The binder covers a largely hydrophobic surface on a GAF domain-containing protein from Peptostreptococcus, formed by the target's N-terminal segment, the helix that follows and the loop beyond it. Charged side chains line its rim. All structures and binding effects here are computed, not measured, and may be mistaken.

Target sequence: MFDIKIFDGLSTEEKYASMVMAIRGLVDTDDSVVSKLANASALINAIVGRMNWCGFYLDNGKQLELGPFQGMPACTKINYESGVCGKSFSIKKTLRVDNVHNFEGHIACDAASNSELVIPIIKDGVCKGVLDMDSAEFSRFGELEEKYIGECVKIIEAHVF

Starting binder, a 63-residue minibinder: DDDDDDIEEAIARKFLKELMKQYFEDGGKLSDEEAEEIDELSENGLDDIQEAIKIILKLIASQ

Folding the sequences together gives this model.
Amino acid sequence: MFDIKIFDGLSTEEKYASMVMAIRGLVDTDDSVVSKLANASALINAIVGRMNWCGFYLDNGKQLELGPFQGMPACTKINYESGVCGKSFSIKKTLRVDNVHNFEGHIACDAASNSELVIPIIKDGVCKGVLDMDSAEFSRFGELEEKYIGECVKIIEAHVF
Amino acid sequence: DDDDDDIEEAIARKFLKELMKQYFEDGGKLSDEEAEEIDELSENGLDDIQEAIKIILKLIASQ
């Protein structure tokens, strides 16, 4: 059984780099999209830590729809232009929001969220959805998180979609 | 770029070692074929080390 204790004793950057390698090993398989994303959300949530939500919203051709995640129940559907997720999807850019209460049009799917990182999943120029991460801390996500979680998303783009 | 590859390779080797350590401490075993494959991959560059990581992750997951 995979045990997160193997990351004890690593620096934060070493831990995040190892996270990228572990994500590749979990998704470079013949498993279903649902299984790969379920494992990816679980691993990212466990390694990055201090998050109250970590999961995917996937484009269904009409709007973003809730995919695999870790955390409390959340919005099942998000309009393309709405919230941090909808904005990130529409402009195809990572959005790092240090204080969600300052984000115009923020959707409070989890009232405990104070900061948020959303990374679009783009394959062959088409946005497939987003990885959405929320924390009860302000400014939880810095350059290091954006870099290494962004690398996880690139691997997901290549091996899941 | 070359410096980034050396650093990334070093992290990959360290991570592989920690995964192998966990696997054996939990009672895991390698067949002769698995041991030979991982040994060959671990002696090469980053892409092969990553493949070895994938193999050991699958073995850990199957325990």
């Amino acid at each position: 059984m995979f045990d997160i204790k193997i990351f004890d004793g690593l620096s934060t950057e070493e831990k995040y780099a190892s996270m990228v390698m572990a994500i590749r090993g979990l998704v470079d398989t013949d498993d279903s999209v649902v299984s790969k994303l379920a494992n990816a959300s679980a691993l990212i949530n466990a390694i990055v830590g201090r998050m109250n939500w970590c999961g995917f919203y996937l484009d269904n051709g009409k709007q973003l729809e809730l995919g695999p995640f870790q955390g409390m129940p959340a919005c099942t559907k998000i309009n393309y232009e709405s919230g941090v997720c909808g904005k990130s999807f529409s402009i195809k850019k990572t959005l790092r929001v240090d204080n969600v209460h300052n984000f115009e049009g923020h959707i409070a799917c989890d009232a405990a969220s104070n900061s948020e990182l959303v990374i679009p999943i783009i394959k062959d120029g088409v946005c497939k959805g987003v990885l959405d991460m929320d924390s009860a801390e302000f400014s939880r996500f810095g350059e290091l998180e954006e870099k290494y979680i962004g690398e996880c998303v690139k691997i997901i783009e290549a091996h899941v979609f | 770029d070359d410096d980034d590859d050396d650093i990334e390779e070093a992290i990959a080797r360290k991570f592989l070692k920690e995964l192998m350590k966990q696997y054996f401490e939990d009672g895991g075993k390698l067949s002769d074929e698995e041991a030979e494959e991982i040994d060959e991959l671990s002696e090469n560059g980053l892409d092969d080390i990553q493949e070895a990581i994938k193999i050991i992750l699958k073995l850990i997951a199957s325990q």

The binder meets this surface with its first and third helices. Each variant is compared with the template, the best design so far, which at first is the starting binder. Mutations are always in the binder, and target residues are identified as such.

## Variant 1: positions 8 and 15

Glu8 grazes target Met21, while Phe15 packs against target Phe7, Ser18, Met21 and Ala22. What do Glu8Ile and Phe15Glu do together?

Prediction: The pair is expected to hurt, and the template stays. No reliable bound arrangement emerges. A carboxylate probably suits this greasy patch poorly, though Ile8 may also contribute.

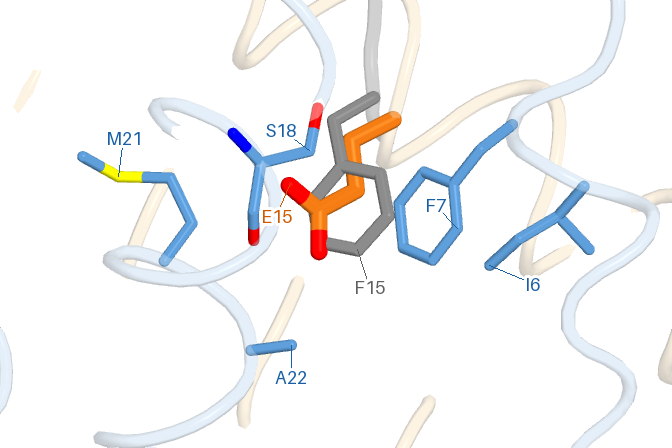
Phe15Glu beside target Phe7, Ser18, Met21 and Ala22, with the old side chain in gray, the new in orange and target residues in blue. In every panel, a dashed line is a polar contact in that particular model; some don't hold up in repeat predictions, and the text doesn't count them.

## Variant 2: positions 15 and 50

Phe15 sits in that same patch. Gln50, on the third helix, touches target Met21 and Arg24 and hydrogen-bonds to the Met21 backbone. How do Phe15Leu and Gln50Leu fare?

Prediction: The variant scores below the template and is dropped. Its placement on the target is uncertain. Leu50 cannot make glutamine's side-chain hydrogen bond, a possible cost that cannot be separated from the change at 15.

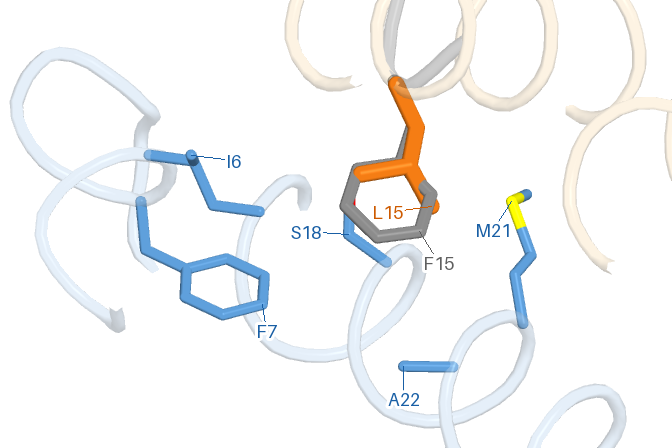
Phe15Leu, laid onto the earlier design's pose, near target Phe7, Ser18, Met21 and Ala22.

## Variant 3: positions 57 and 58

On the third helix, Leu57 rests on target Phe2 and Ala22, and Lys58 has no lasting target contact. What follows from Leu57Val with Lys58Gln?

Prediction: Predicted binding is greatly improved, and this becomes the template. Val57 keeps leucine's partners and adds target Gly25 and Leu26. Gln58 lies against target Gly25 and Thr29 and hydrogen-bonds to the backbone of Gly25 and Asp28. The smaller valine may let the helix settle where glutamine can reach that backbone. The gain comes despite some lost contacts, including the salt bridge from binder Lys14 to target Glu14.

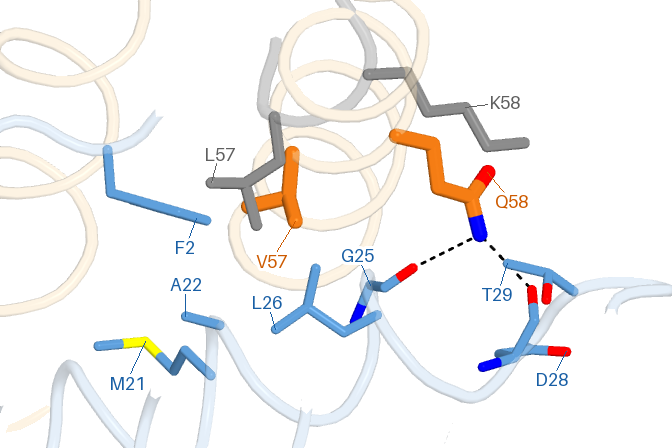
Leu57Val and Lys58Gln with target Phe2, Ala22, Gly25, Leu26, Asp28 and Thr29.

## Variant 4: positions 15 and 60

Phe15 now touches target Ile6 as well, and Ile60, near the binder's C-terminus, leans on target Met1. What is the effect of Phe15Asp and Ile60Glu?

Prediction: This variant is predicted to bind much more weakly and is set aside. It finds no dependable pose. Both mutations put charge where hydrophobic packing was, which likely costs water interactions without offering a replacement.

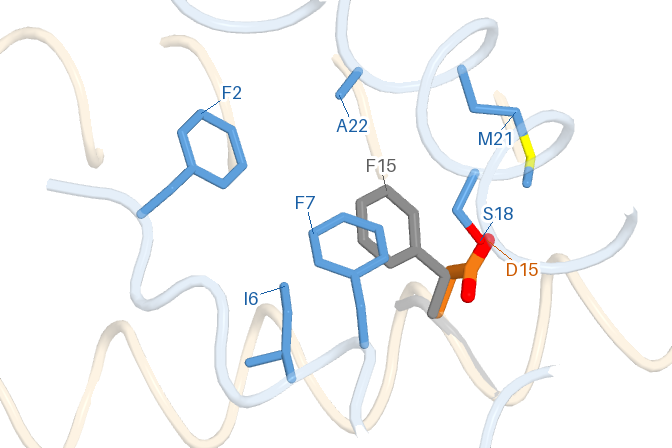
Phe15Asp, laid onto the earlier design's pose, among target Ile6, Phe7, Ser18, Met21 and Ala22.

## Variant 5: positions 12 and 15

Ala12 touches target Met21, one helical turn from Phe15 and its hydrophobic patch. How does Ala12Ile with Phe15Leu compare?

Prediction: It scores far below the template, which is kept. The binder has no clear position on the target. A branched side chain at 12 may crowd target Met21, but neither mutation is tested alone.

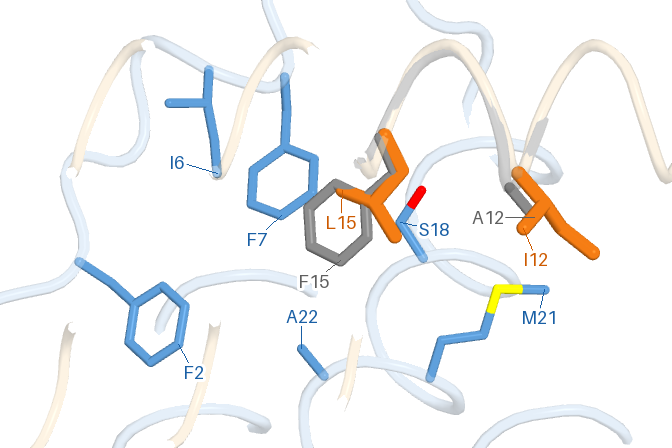
Ala12Ile and Phe15Leu near target Phe7, Ser18, Met21 and Ala22.

## Variant 6: positions 7 and 15

Ile7 makes no steady contact with the target, whereas Phe15 touches target Ile6, Phe7, Ser18, Met21 and Ala22. What happens with Ile7Lys and Phe15Leu?

Prediction: The pair is expected to help and is carried forward. Leu15 retains target Phe7, Ser18 and Met21, while Lys7 has no steady partner. Binder Glu8 gains contact with target Met21 and Leu19 with target Ile6, although Gln50 loses its packing on Met21. Leucine can evidently serve at 15, so the results of variants 2 and 5 probably depend on the accompanying mutations or template.

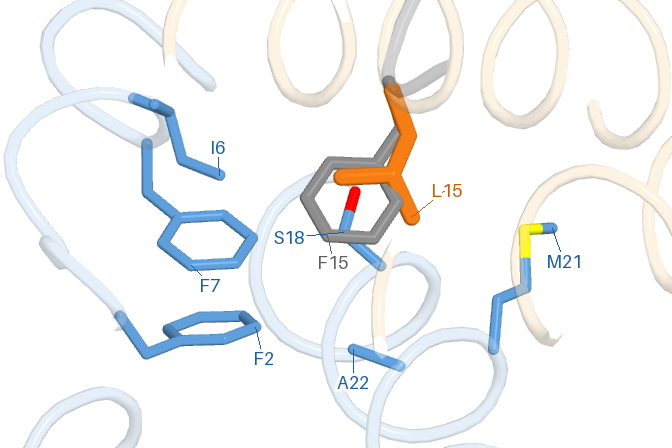
Phe15Leu with target Ile6, Phe7, Ser18, Met21 and Ala22.

## Variant 7: positions 21 and 50

Binder Lys21 has no regular target partner, and Gln50 now only brushes target Met21. What do Lys21Asp and Gln50Val bring?

Prediction: Predicted binding is reduced, so neither is kept. Asp21 stays off the target and Val50 still just brushes Met21. The contacts do not explain the loss.

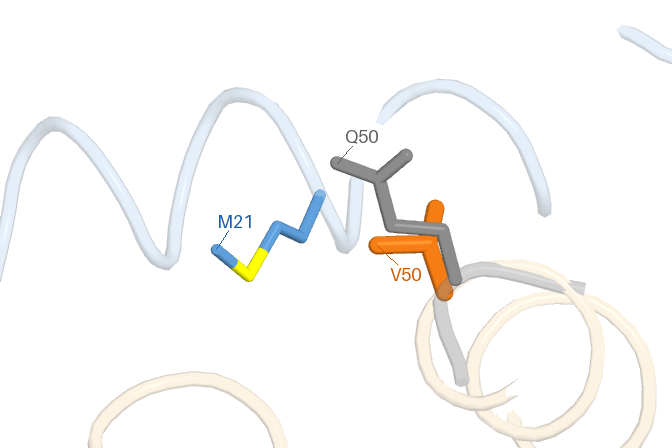
Gln50Val beside target Met21.

## Variant 8: positions 12 and 51

Ala12 lies against target Met21, while Glu51 holds no steady contact. How does the binder respond to Ala12Phe and Glu51Lys?

Prediction: The mutations are expected to hurt badly and are discarded. Phe12 reaches target Ala17 and Met21, and Lys51 finds no partner. Binder Gln50 regains target Met21, but Glu8 and Leu15 lose it, and Ile11 loses target Ala17. The ring may wedge its neighbors away, consistent with the crowding suspected for Ile12.

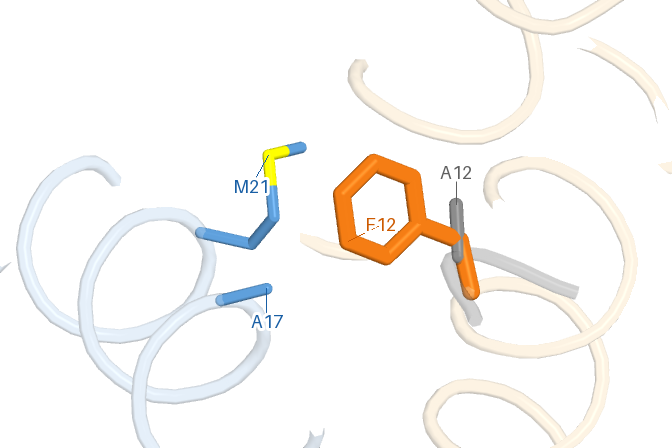
Ala12Phe against target Ala17 and Met21.

## Variant 9: positions 18 and 58

Glu18 packs on target Ile6. Gln58 hydrogen-bonds to the backbone of target Gly25 and Asp28. What comes of Glu18Phe with Gln58Asn?

Prediction: Much weaker binding is predicted, and the template stands. Phe18 still touches Ile6, but Asn58 only skims target Gly25, Asp28 and Thr29, without the hydrogen bonds. Asparagine carries the same amide on a chain one carbon shorter, probably too short here.

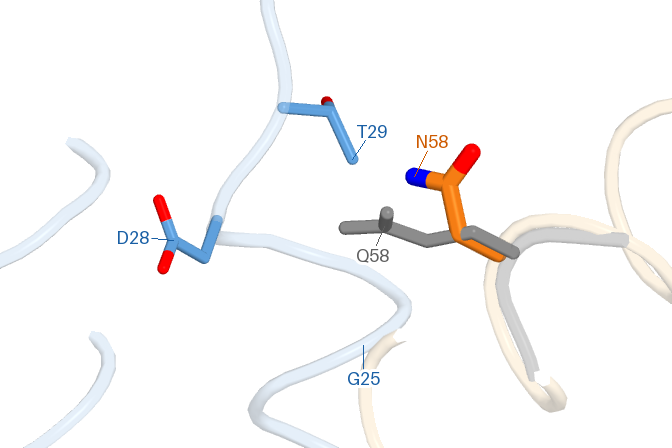
Gln58Asn near target Gly25, Asp28 and Thr29.

## Variant 10: positions 57 and 58

Val57 nestles among target Phe2, Ala22, Gly25 and Leu26, next to Gln58 and its backbone hydrogen bonds. Where do Val57Phe and Gln58Asn leave the design?

Prediction: The variant falls far below the template and goes no further. Phe57 keeps only target Phe2 and Ala22, Asn58 again lacks the hydrogen bonds, and binder Lys54 slips off target Arg24. The ring may hold the helix away, though the shorter amide could account for much of the drop.

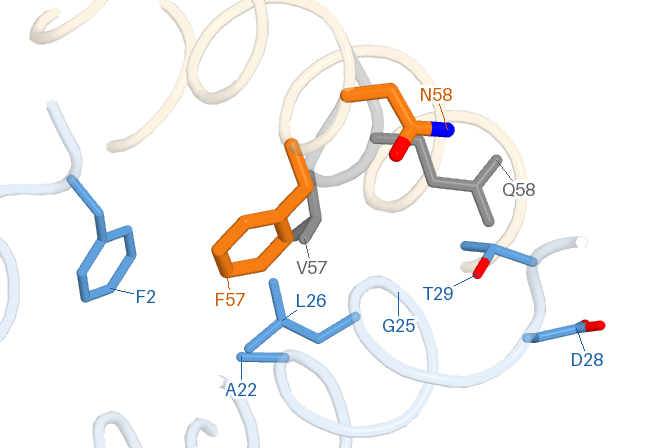
Val57Phe and Gln58Asn with target Phe2, Ala22, Gly25, Leu26, Asp28 and Thr29.

## Variant 11: positions 19 and 58

Leu19 contacts target Phe2 and Ile6, while Gln58 engages target Gly25, Asp28 and Thr29. What is the result of Leu19Phe and Gln58His?

Prediction: This design is predicted to bind more weakly and is not adopted. Phe19 adds target Ala22, but His58 touches only Thr29, and binder Ile11 loses target Ala17. The extra packing seemingly fails to make up for the missing hydrogen bonds.

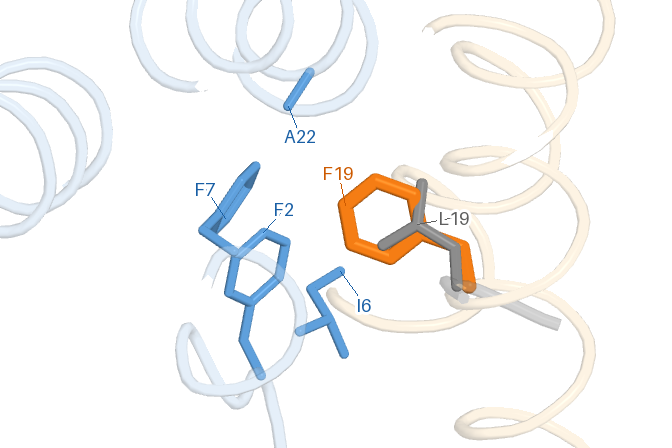
Leu19Phe among target Phe2, Ile6, Phe7 and Ala22.

## Variant 12: positions 22 and 57

Gln22 packs on target Asp3 and Ile6 and hydrogen-bonds to the backbone of Met1 and Asp3. Val57 sits by target Phe2 and Leu26. How do Gln22Phe and Val57Glu perform?

Prediction: Predicted binding drops sharply, and the template is retained. No convincing complex forms. Phenylalanine cannot supply those hydrogen bonds, and glutamate brings charge into a hydrophobic spot; either could be responsible.

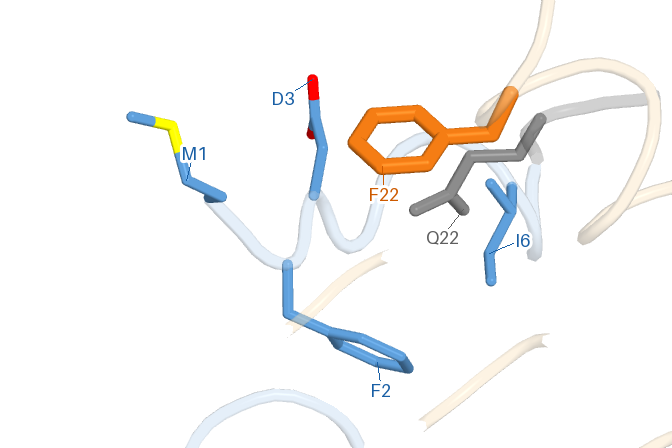
Gln22Phe near target Met1, Phe2, Asp3 and Ile6.

## Variant 13: positions 11 and 54

Ile11 touches target Glu14, Ala17 and Met21. Lys54 lies along target Arg24, Gly25 and Asp28, forming a salt bridge with Asp28. What changes with Ile11Val and Lys54Leu?

Prediction: The pair is expected to hurt and is left behind. Val11 no longer reaches Ala17, and Leu54 keeps only Arg24. Shorter reach and the lost charge pair are both plausible causes.

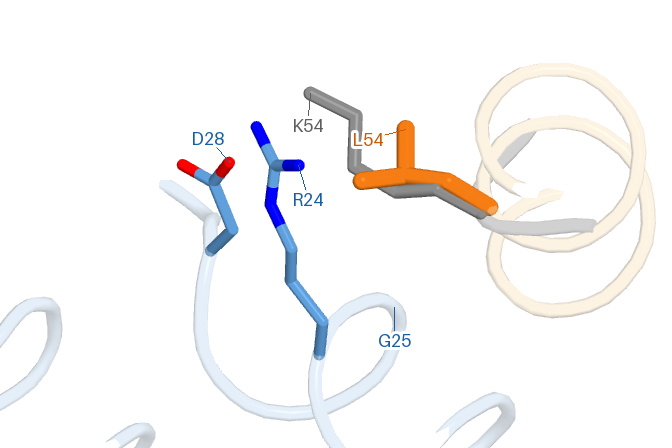
Lys54Leu beside target Arg24, Gly25 and Asp28.

## Variant 14: positions 51 and 53

Glu51 lacks a steady partner, and Ile53 rests on target Met21. What do Glu51Tyr and Ile53Leu do?

Prediction: The variant scores below the template, which remains in place. Tyr51 finds no partner and Leu53 keeps Met21. Binder Gln22 gains target Phe2, while Lys54 loses target Arg24. These small shifts offer no clear explanation.

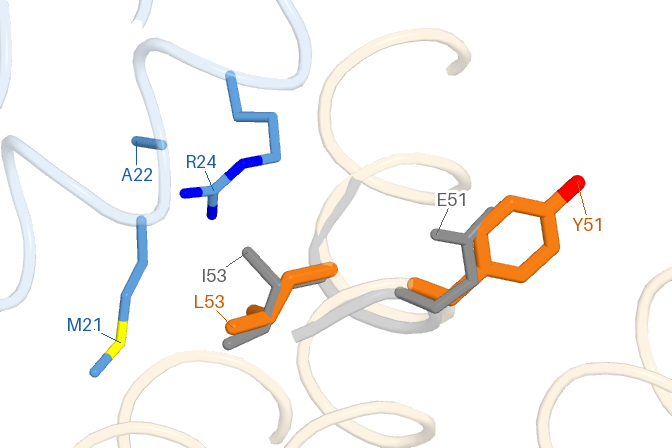
Glu51Tyr and Ile53Leu near target Met21, Ala22 and Arg24.

## Variant 15: positions 18 and 22

Glu18 and Gln22 both touch target Ile6, and Gln22 also bonds to the target's N-terminal backbone. How does Glu18Met with Gln22Ile fare?

Prediction: Binding is predicted to be much weaker, so both are dropped. Met18 adds target Phe7, but Ile22 keeps only Ile6, which binder Leu19 loses. As in variant 12, removing the amide at 22 may deprive the target backbone of a partner.

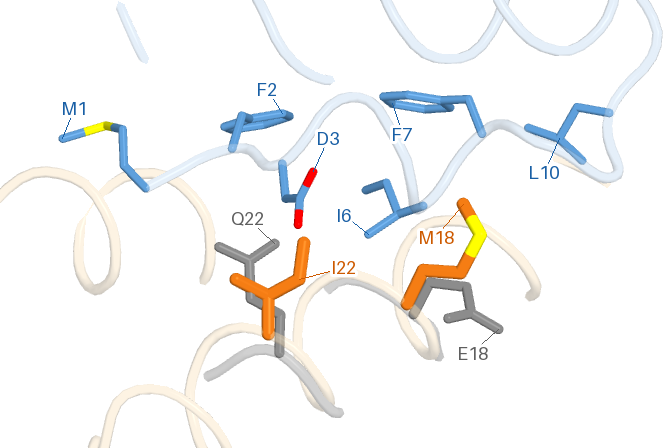
Glu18Met and Gln22Ile with target Met1, Asp3, Ile6 and Phe7.

## Variant 16: positions 8 and 18

Glu8 packs on target Met21, and Glu18 on target Ile6. What is the outcome of Glu8Met and Glu18Arg?

Prediction: The variant is predicted to bind more tightly and becomes the template. Met8 covers target Ala17 and Met21, and binder Gln50 regains Met21. Arg18 keeps its packing on Ile6 and hydrogen-bonds to the backbone of target Ile6 and Asp8. Methionine likely suits the nonpolar helix face, while arginine can donate hydrogen bonds that glutamate cannot. Their separate contributions are unknown.

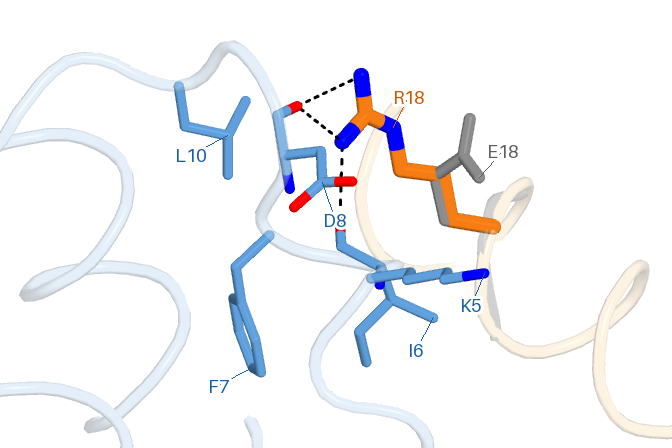
Glu18Arg beside target Ile6, Phe7 and Asp8.

## What this target wants

Variant 16 is the best design overall and scores far above the start, with a confidently modelled interface. It carries Ile7Lys, Glu8Met, Phe15Leu, Glu18Arg, Leu57Val and Lys58Gln.

Final binder: DDDDDDKMEAIARKLLKRLMKQYFEDGGKLSDEEAEEIDELSENGLDDIQEAIKIIVQLIASQ

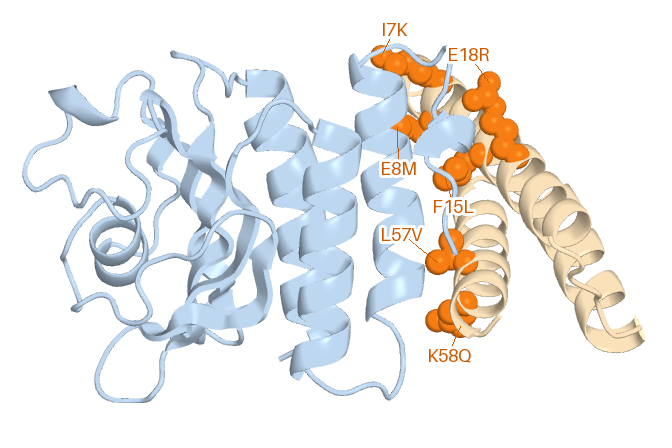
The final complex, with the target pale blue, the binder pale orange and side chains that differ from the start as orange spheres.

Because mutations came in pairs, single-position preferences are inferences. The predictions favor a closely fitted hydrophobic center: binder Met8, Ile11, Ala12, Leu15 and Ile53 around target Met21, with Leu19, Val57 and Ile60 covering the area around target Met1 and Phe2. Small side chains appear to suit 12 and 57.

Around that center, they favor long hydrogen-bond donors that reach the target backbone: Arg18 and Gln22 at the N-terminal segment, and Gln58 at target Gly25 and Asp28. In the final model, salt bridges line the rim, joining binder Lys7, Lys14, Glu51 and Lys54 to target Glu13, Glu14, Arg24 and Asp28, respectively.

The predictions argue against acidic residues at 15, 57 or 60, bulk at 12 or 57, hydrophobic replacements for Gln22 or Lys54, and asparagine or histidine in place of Gln58.